# Exploring a nanobody interface with a PsbP C-terminal domain protein

The target was a PsbP C-terminal domain-containing protein from Flavobacteriaceae: MKKYILLHLLILLASCATNLKVKQKENTVLENQLNSLEYKLVLPENWHSFLDIHREIGYKPIGQNSKYPDIQIQVRTIPKTKDTNLTLSEVVAKESTNKRFVTDYFREETIIETKFGKTYIVDEKFNMNLKYHIIRHMYFEYNLSFYSYSYYANSASFNKYIDDYGVMFESLKFN

The starting binder was a nanobody of 113 residues: QVQLQESGGGLVQPGGSLRLSCAASGTIRRFFGMGWYRQAPGKERELVASIYESGSIIYAESVEGRFTISRDNVKNTLYLQMNSLKPEDTAMYYCRDFFSESWGQGTQVTVSS

The predicted pose of the binder on its target:
């Protein structure tokens, strides 16, 4: 009787310790990736960093789903290929959402001047998996590399956080 | 290249009003955010008011209720209506475009009796 109770307590303690290790490991991976970033980004008070389902760094408001948020921001370095002589406009033309499973697709492109120089603003809107997506990308070339600064939202979240996206852009620095 | 030109500054008595304008020109633009800053002699440049893409507005505490920021997207012009002016509002006033980090050359506001 008492040996059996003690055995169940040991099993419960081992299960708790395993869960704590998994949480600590995930935090360490995120911290290591954050420390290796080639950019700095200042988050508003109600935002934090996370690893998305592809283990890429994203930023989201507090209270969002940890793996499938309705809103996130990402900074990407666009990988160079064997044909690395592409211009910014050619890179932008190649960067698009896979249209295989989307309906009601809309794309608008504008060009502005930012602190990083010539910048393409690409807005995409579409239905996929019974959800309406609204996505903004800012594409630019800086220090001989191509980047995207992206806002992944939907009709409910797009207007709610768009100013935070802009303020976070103001804080974005590379090197 | 974004170019910003401020106007509407001048000399005014305490309690008076001025309206500042900032004309934005250059590369094709979408509005994302702009603000008014001021710098008094010997002080750091400080934010006075800002307006963002959503229409959200922020005022410095010292000007809230007295100053009004607004924009005209057709004219690409930012405005600052300044009412109930005080001597401590004396400064060079600058317009800023947040994404390009461009500054105008400034317009002087002087409030004195």
């Amino acid at each position: 009787m008492k040996k059996y109770i003690l055995l169940h307590l040991l099993i419960l303690l081992a299960s708790c310790a395993t869960n704590l290790k998994v949480k600590q490991k995930e935090n360490t991976v995120l911290e290591n990736q954050l420390n290796s970033l080639e950019y700095k980004l200042v988050l508003p008070e109600n935002w934090h960093s996370f690893l998305d389902i592809h283990r890429e760094i994203g930023y989201k408001p507090i209270g969002q789903n940890s793996k499938y948020p309705d809103i996130q921001i990402q900074v990407r370095t666009i990988p160079k290929t064997k044909d690395t002589n592409l211009t910014l406009s050619e890179v932008v033309a190649k960067e698009s959402t896979n249209k295989r499973f989307v309906t009601d697709y809309f794309r608008e492109e504008t060009i502005i001047e930012t602190k990083f120089g010539k910048t393409y603003i690409v807005d995409e809107k579409f239905n996929m998996n019974l959800k309406y997506h609204i996505i903004r990308h800012m594409y630019f070339e800086y220090n001989l590399s191509f980047y995207s600064y992206s806002y992944y939202a939907n009709s409910a979240s797009f207007n709610k956080y768009i100013d935070d996206y802009g303020v976070m852009f103001e804080s974005l620095k590379f090197n | 290249q974004v170019q910003l030109q401020e106007s509407g500054g001048g000399l005014v008595q305490p309690g008076g009003s001025l309206r500042l304008s900032c004309a934005a020109s250059g590369t094709i633009r979408r509005f994302f955010g702009m603000g008014w800053y001021r710098q008094a002699p010997g002080k750091e440049r400080e934010l006075v008011a800002s307006i963002y893409e959503s229409g959200s507005i922020i005022y410095a505490e010292s000007v809230e209720g007295r100053f009004t920021i607004s924009r005209d997207n057709v004219k690409n012009t930012l405005y600052l209506q300044m009412n109930s002016l005080k001597p401590e509002d004396t400064a060079m006033y600058y317009c800023r475009d947040f994404f390009s980090e461009s500054w105008g050359q400034g317009t002087q506001v002087t409030v004195s009796s």

The site spanned target strands carrying Thr110 to Glu113, Ile121, Arg136 and Met138, a loop with Thr114 and Lys115, and a helical stretch from Asn159 to Glu170. Residues are numbered sequentially along each chain, not by an antibody scheme.

All structures and binding effects here were model predictions, and experiments might show otherwise. Each mutant was built from, and compared with, the best design so far, called the parent.

## CDR2 and CDR3 at the charged residues

The first mutant put serine in place of the binder's Glu53 and valine in place of Glu101. These glutamates had formed salt bridges with the target's Arg136 and Lys115, respectively. Engineered into the parent, the pair was predicted to loosen binding greatly. No reliable pose emerged, perhaps because both target charges had lost their partners.

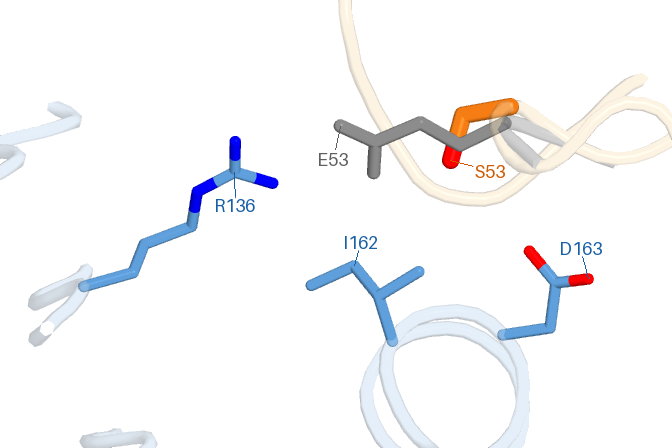
Serine in place of Glu53, overlaid on the parent's pose near Arg136, Ile162 and Asp163, with the old side chain gray, the new one orange and target residues blue. Throughout, dashed lines are the polar contacts of just the one model drawn; only those that persist from model to model count as bonds in the text.

Next came glutamine in place of Glu53 and histidine in place of Ser54. Both old residues had hydrogen-bonded to the target's Asp163, with Glu53 also pairing with Arg136. Predicted affinity turned out far lower, and the binder's placement was uncertain. The missing charge or histidine's bulk could have been responsible.

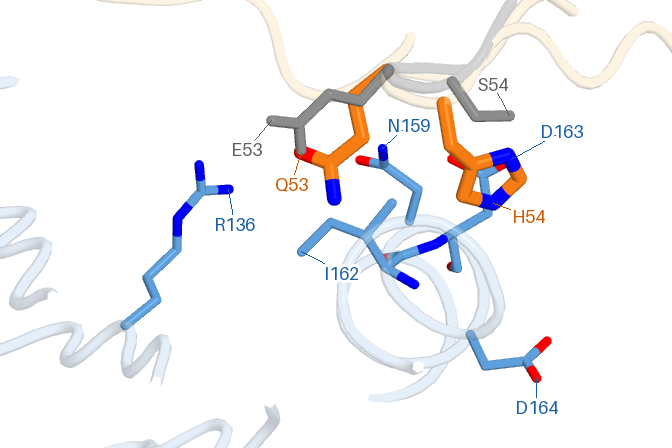
Glutamine 53 and histidine 54, overlaid on the parent's pose near target Arg136, Asn159 and Asp163.

## CDR3 and CDR1 between strand and helix

Isoleucine in place of Phe99 was paired with tyrosine in place of Glu101, the partner of target Lys115. Phe99 had rested against the target's Met138, Gly166 and Phe169, with a backbone hydrogen bond to Lys115. The prediction classed this mutant as strongly affinity-reducing. It had no dependable pose, though branched isoleucine plausibly filled the space less well than a flat ring.

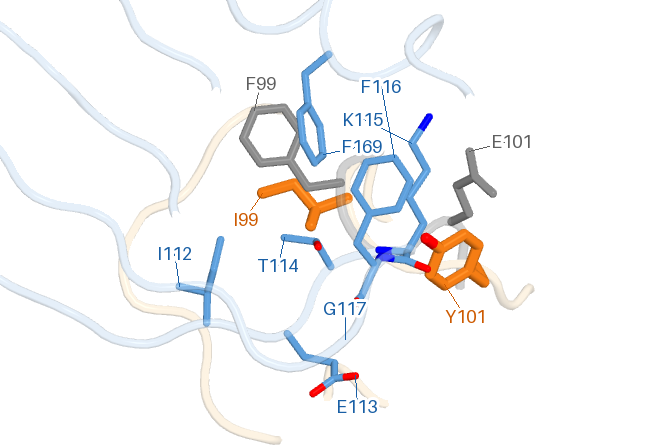
Isoleucine 99 and tyrosine 101, overlaid on the parent's pose near target Thr114, Lys115 and Phe169.

Another mutant had glycine in place of Phe99 and leucine in place of Phe32, which had lain against the target's Ile112 and Ile121. These substitutions were predicted to weaken binding sharply. The complex could not be modelled with confidence, and removing both rings probably cost too much hydrophobic surface.

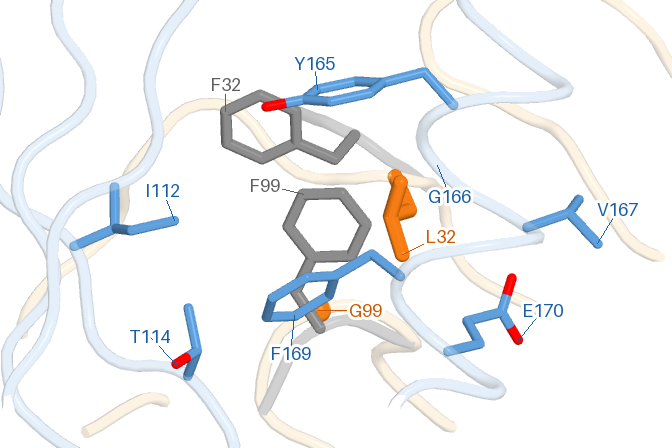
Glycine 99 and leucine 32, overlaid on the parent's pose near target Ile112, Gly166 and Phe169.

## CDR1 and its neighboring loops

Serine in place of Arg29 came with arginine in place of Ser56. Arg29 had only grazed the target's Ile112, while Ser56 had hydrogen-bonded to Asp163. Computed affinity came out higher, and this mutant became the parent. Ser29 made no lasting contact, and Arg56 merely brushed Asp163. Elsewhere, the binder's Ile28 and Phe31 gained contact with Ile112 and Phe32 with Gly166, while Phe98 drew away from Glu170. The benefit may have come from CDR1 resettling.

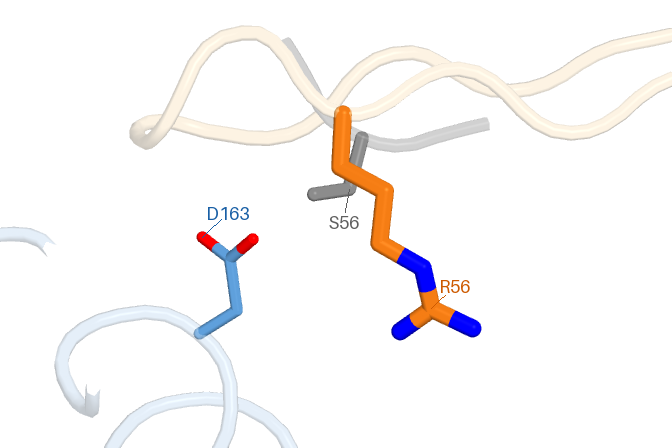
Arginine in place of Ser56, beside target Asp163.

Glutamate in place of Phe31 was then combined with isoleucine in place of Phe99. Phe31 had covered the target's Thr110, Ile112, Ile121 and Arg136, and Phe99 now also reached Ile112 and Thr114. The mutant was computed to be strongly affinity-reducing, with no trustworthy pose. A charge among isoleucines may have been costly, but Ile99 was again a suspect.

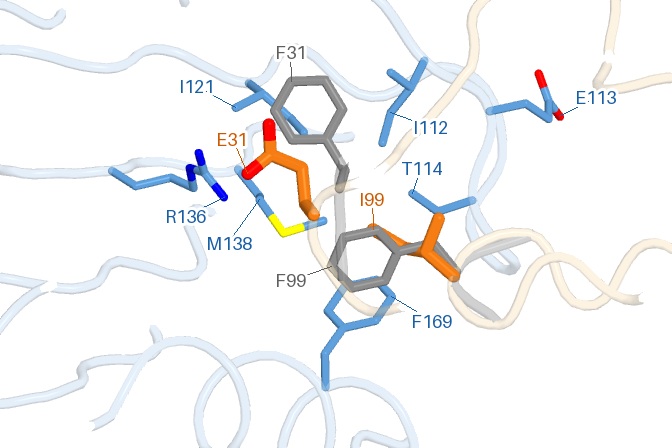
Isoleucine 99 and glutamate 31, overlaid on the parent's pose near target Ile112, Ile121, Arg136 and Phe169.

The next mutant carried histidine in place of Arg30 and glycine in place of Ser100. Arg30 had made a salt bridge to the target's Glu108 and a hydrogen bond to Thr110, and Ser100 had leaned on Thr114. In the parent, the pair loosened predicted binding considerably. His30 found no steady partner, Gly100 only skimmed Glu113 and Thr114, and Phe99 lost its backbone bond to Lys115. Glycine's flexibility may have unsettled CDR3.

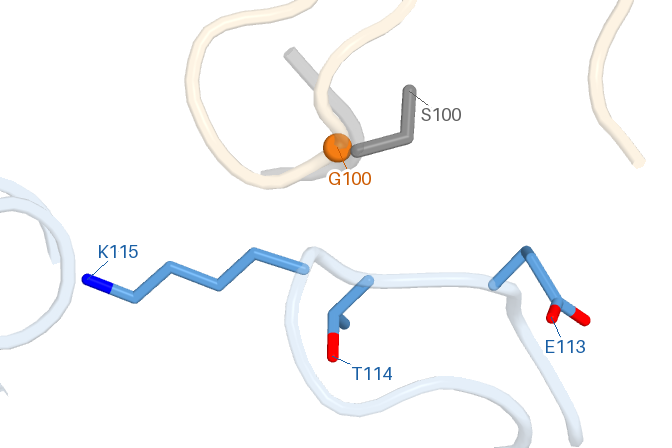
Glycine in place of Ser100, beside target Glu113, Thr114 and Lys115.

## Along the target's helix

Tyrosine went in place of both Gly33, which had no stable target contact, and Phe99, which sat against the target's Met138, Gly166 and Phe169. Predicted affinity rose, and both substitutions were carried forward. Tyr33 lay on Gly166 and Val167 and hydrogen-bonded to Glu170. Tyr99 kept the contacts just named for Phe99 and the backbone bond to Lys115. The binder's Phe32 took over from Phe31 on Ile112 and Ile121. Covering more of the helix likely helped, although neither tyrosine was tested alone.

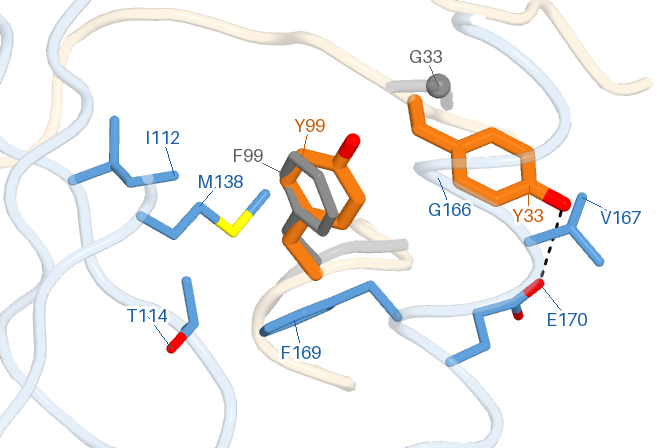
Tyrosines 99 and 33 among target Met138, Gly166, Val167, Phe169 and Glu170.

Glutamine was then tried in place of both Glu53 and Ser54. Glu53 had paired with the target's Arg136 and touched Ile162, and Ser54 had hydrogen-bonded to Asp163. The model classed the mutant as strongly affinity-reducing. Gln53 hydrogen-bonded to Arg136, while Gln54 reached Asn159 and Ile162 but kept only backbone bonding to Asp163. The binder's Arg30 gained salt bridges, and Phe32 left Ile112 and Ile121. A neutral amide was probably a poor stand-in for the charge at position 53.

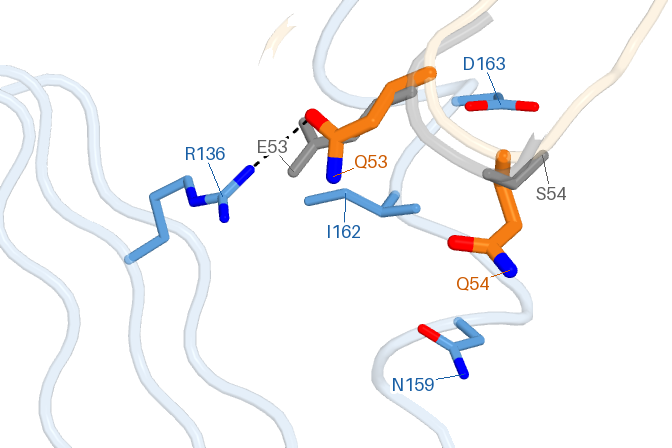
Glutamines 54 and 53 beside target Arg136, Asn159, Ile162 and Asp163.

Proline in place of Tyr33 accompanied glutamine in place of Tyr52. Both rings had touched the target's Val167, with Tyr33 also reaching Gly166 and Glu170, and Tyr52 reaching Asp163. Together the substitutions were predicted to loosen binding greatly, and the pose became uncertain. They presumably uncovered the helix, and proline may also have strained the binder's backbone.

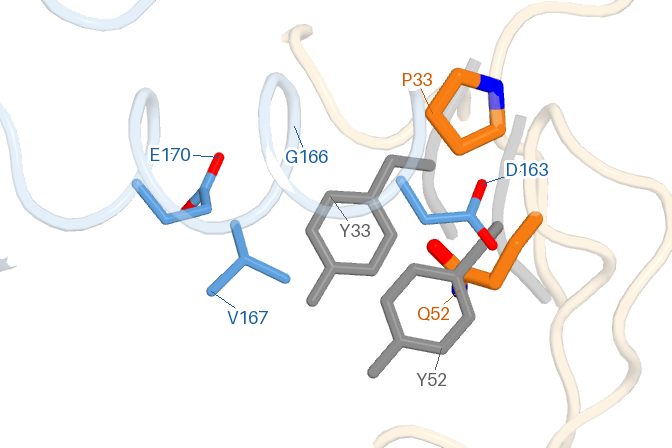
Proline 33 and glutamine 52 near target Asp163, Gly166, Val167 and Glu170.

## CDR3 and the surface around Phe169

One mutant put lysine in place of Tyr99, the ring against target Met138, Gly166 and Phe169, and aspartate in place of Glu101, the partner of Lys115. Modelled affinity turned out far lower. Lys99 kept the backbone bond and Phe169 but lost Met138 and Gly166, and Asp101 hardly reached Lys115. CDR1 contacts shifted too. Lysine likely suited this nonpolar surface poorly, and aspartate seemed too short for the salt bridge.

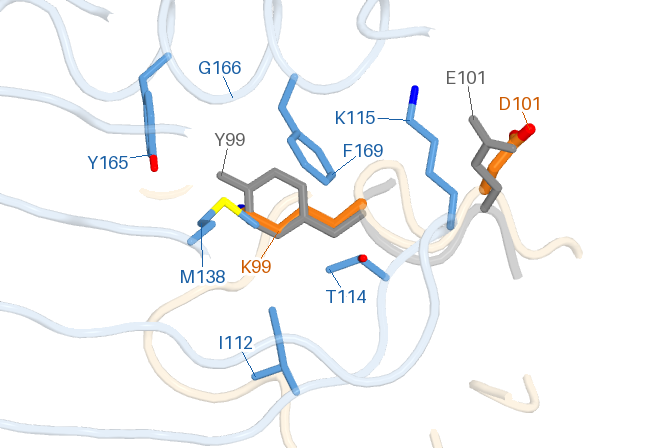
Lysine 99 and aspartate 101 near target Lys115, Met138, Gly166 and Phe169.

Threonine in place of Tyr99 was tested with isoleucine in place of Arg30, which in this parent touched the target's Thr110 and sat near the like-charged Arg136. The predicted classification was strongly affinity-reducing. Ile30 had no consistent contact. Thr99 kept the backbone bond and touched Thr114 and Phe169, but not Met138 or Gly166. This suggested that the backbone bond could not make up for a missing ring.

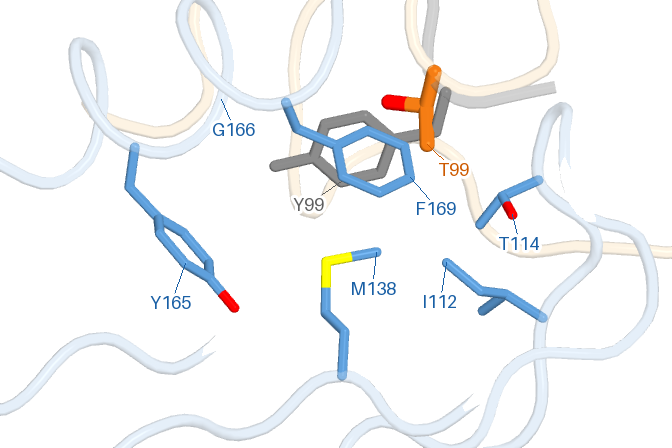
Threonine in place of Tyr99, near target Thr114, Met138, Gly166 and Phe169.

Arginine in place of Glu53, the partner of target Arg136, came with glutamate in place of Tyr99, the ring beside Phe169. Built into the parent, they were expected to weaken binding severely, and no convincing pose was found. Arg53 would probably repel Arg136, while Glu99 would bring charge onto a nonpolar patch.

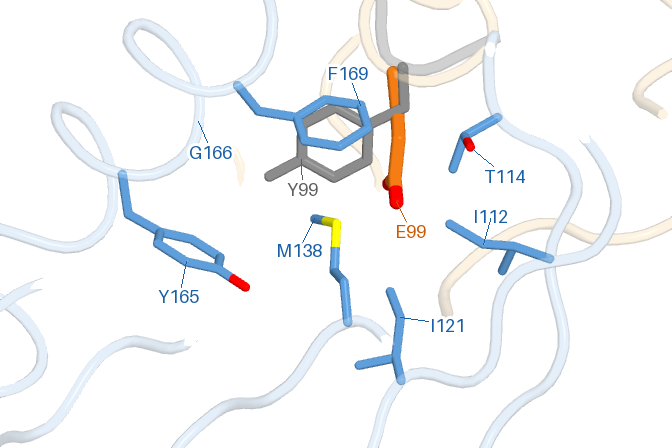
Glutamate in place of Tyr99, overlaid on the parent's pose near target Ile112, Met138 and Phe169.

Lysine in place of Glu53 was joined by tyrosine in place of Phe98, which had made only glancing contact with the target's Glu170. Computed affinity fell steeply, again without a reliable pose. A positive charge facing Arg136 was the likelier cause, though the added hydroxyl could not be excluded.

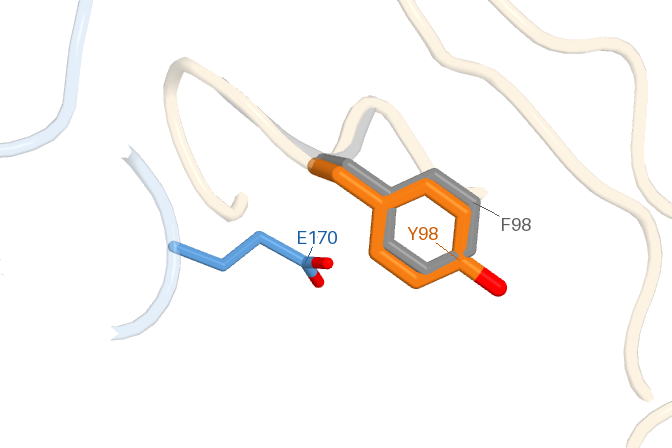
Tyrosine in place of Phe98, overlaid on the parent's pose beside target Glu170.

## CDR1 along the target's strand

Valine in place of Ile28 was paired with leucine in place of Phe31. Neither old residue held a steady target contact in this parent. The mutant was predicted to be affinity-enhancing and was kept. Val28 just brushed the target's Ile111, and Leu31 made no lasting contact. The binder's Thr27, however, settled on Ile111 and Ile112 and formed a backbone hydrogen bond with Glu113. The smaller side chains may have let the loop lie closer to the strand.

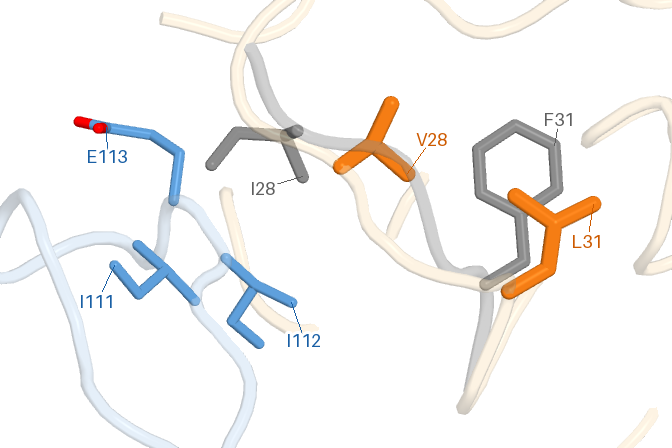
Valine 28 and leucine 31 near target Ile111, Ile112 and Glu113.

## The whole interface

That mutant was the best design overall, with a confidently modelled interface and far better predicted binding than the start. It carried Val28, Ser29, Leu31, Tyr33, Arg56 and Tyr99.

Its sequence was: QVQLQESGGGLVQPGGSLRLSCAASGTVSRLFYMGWYRQAPGKERELVASIYESGRIIYAESVEGRFTISRDNVKNTLYLQMNSLKPEDTAMYYCRDFYSESWGQGTQVTVSS

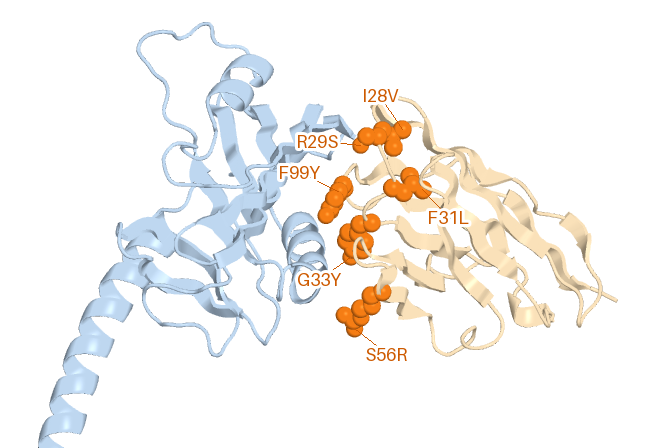
The final complex, with the target pale blue, the binder pale orange and side chains that differ from the start as orange spheres.

Because substitutions came in pairs, lessons about single positions remain inferences. The predictions favored an aromatic ring at binder position 99, against the target's Met138, Gly166 and Phe169, and glutamates at 53 and 101, facing Arg136 and Lys115. They also favored tyrosines at 33 and 52 along the helix, Phe32 on Ile112 and Ile121, Ser54 bonded to Asp163, and Ser100 on Thr114. In CDR1, they favored keeping Arg30, with smaller residues at 28, 29 and 31 and Thr27 lying along the strand.

What they disfavored was a neutral or positive residue at 53, a nonaromatic one at 99, or an uncharged or shorter one at 101. Every mutant with one of those changes was predicted to bind far more weakly.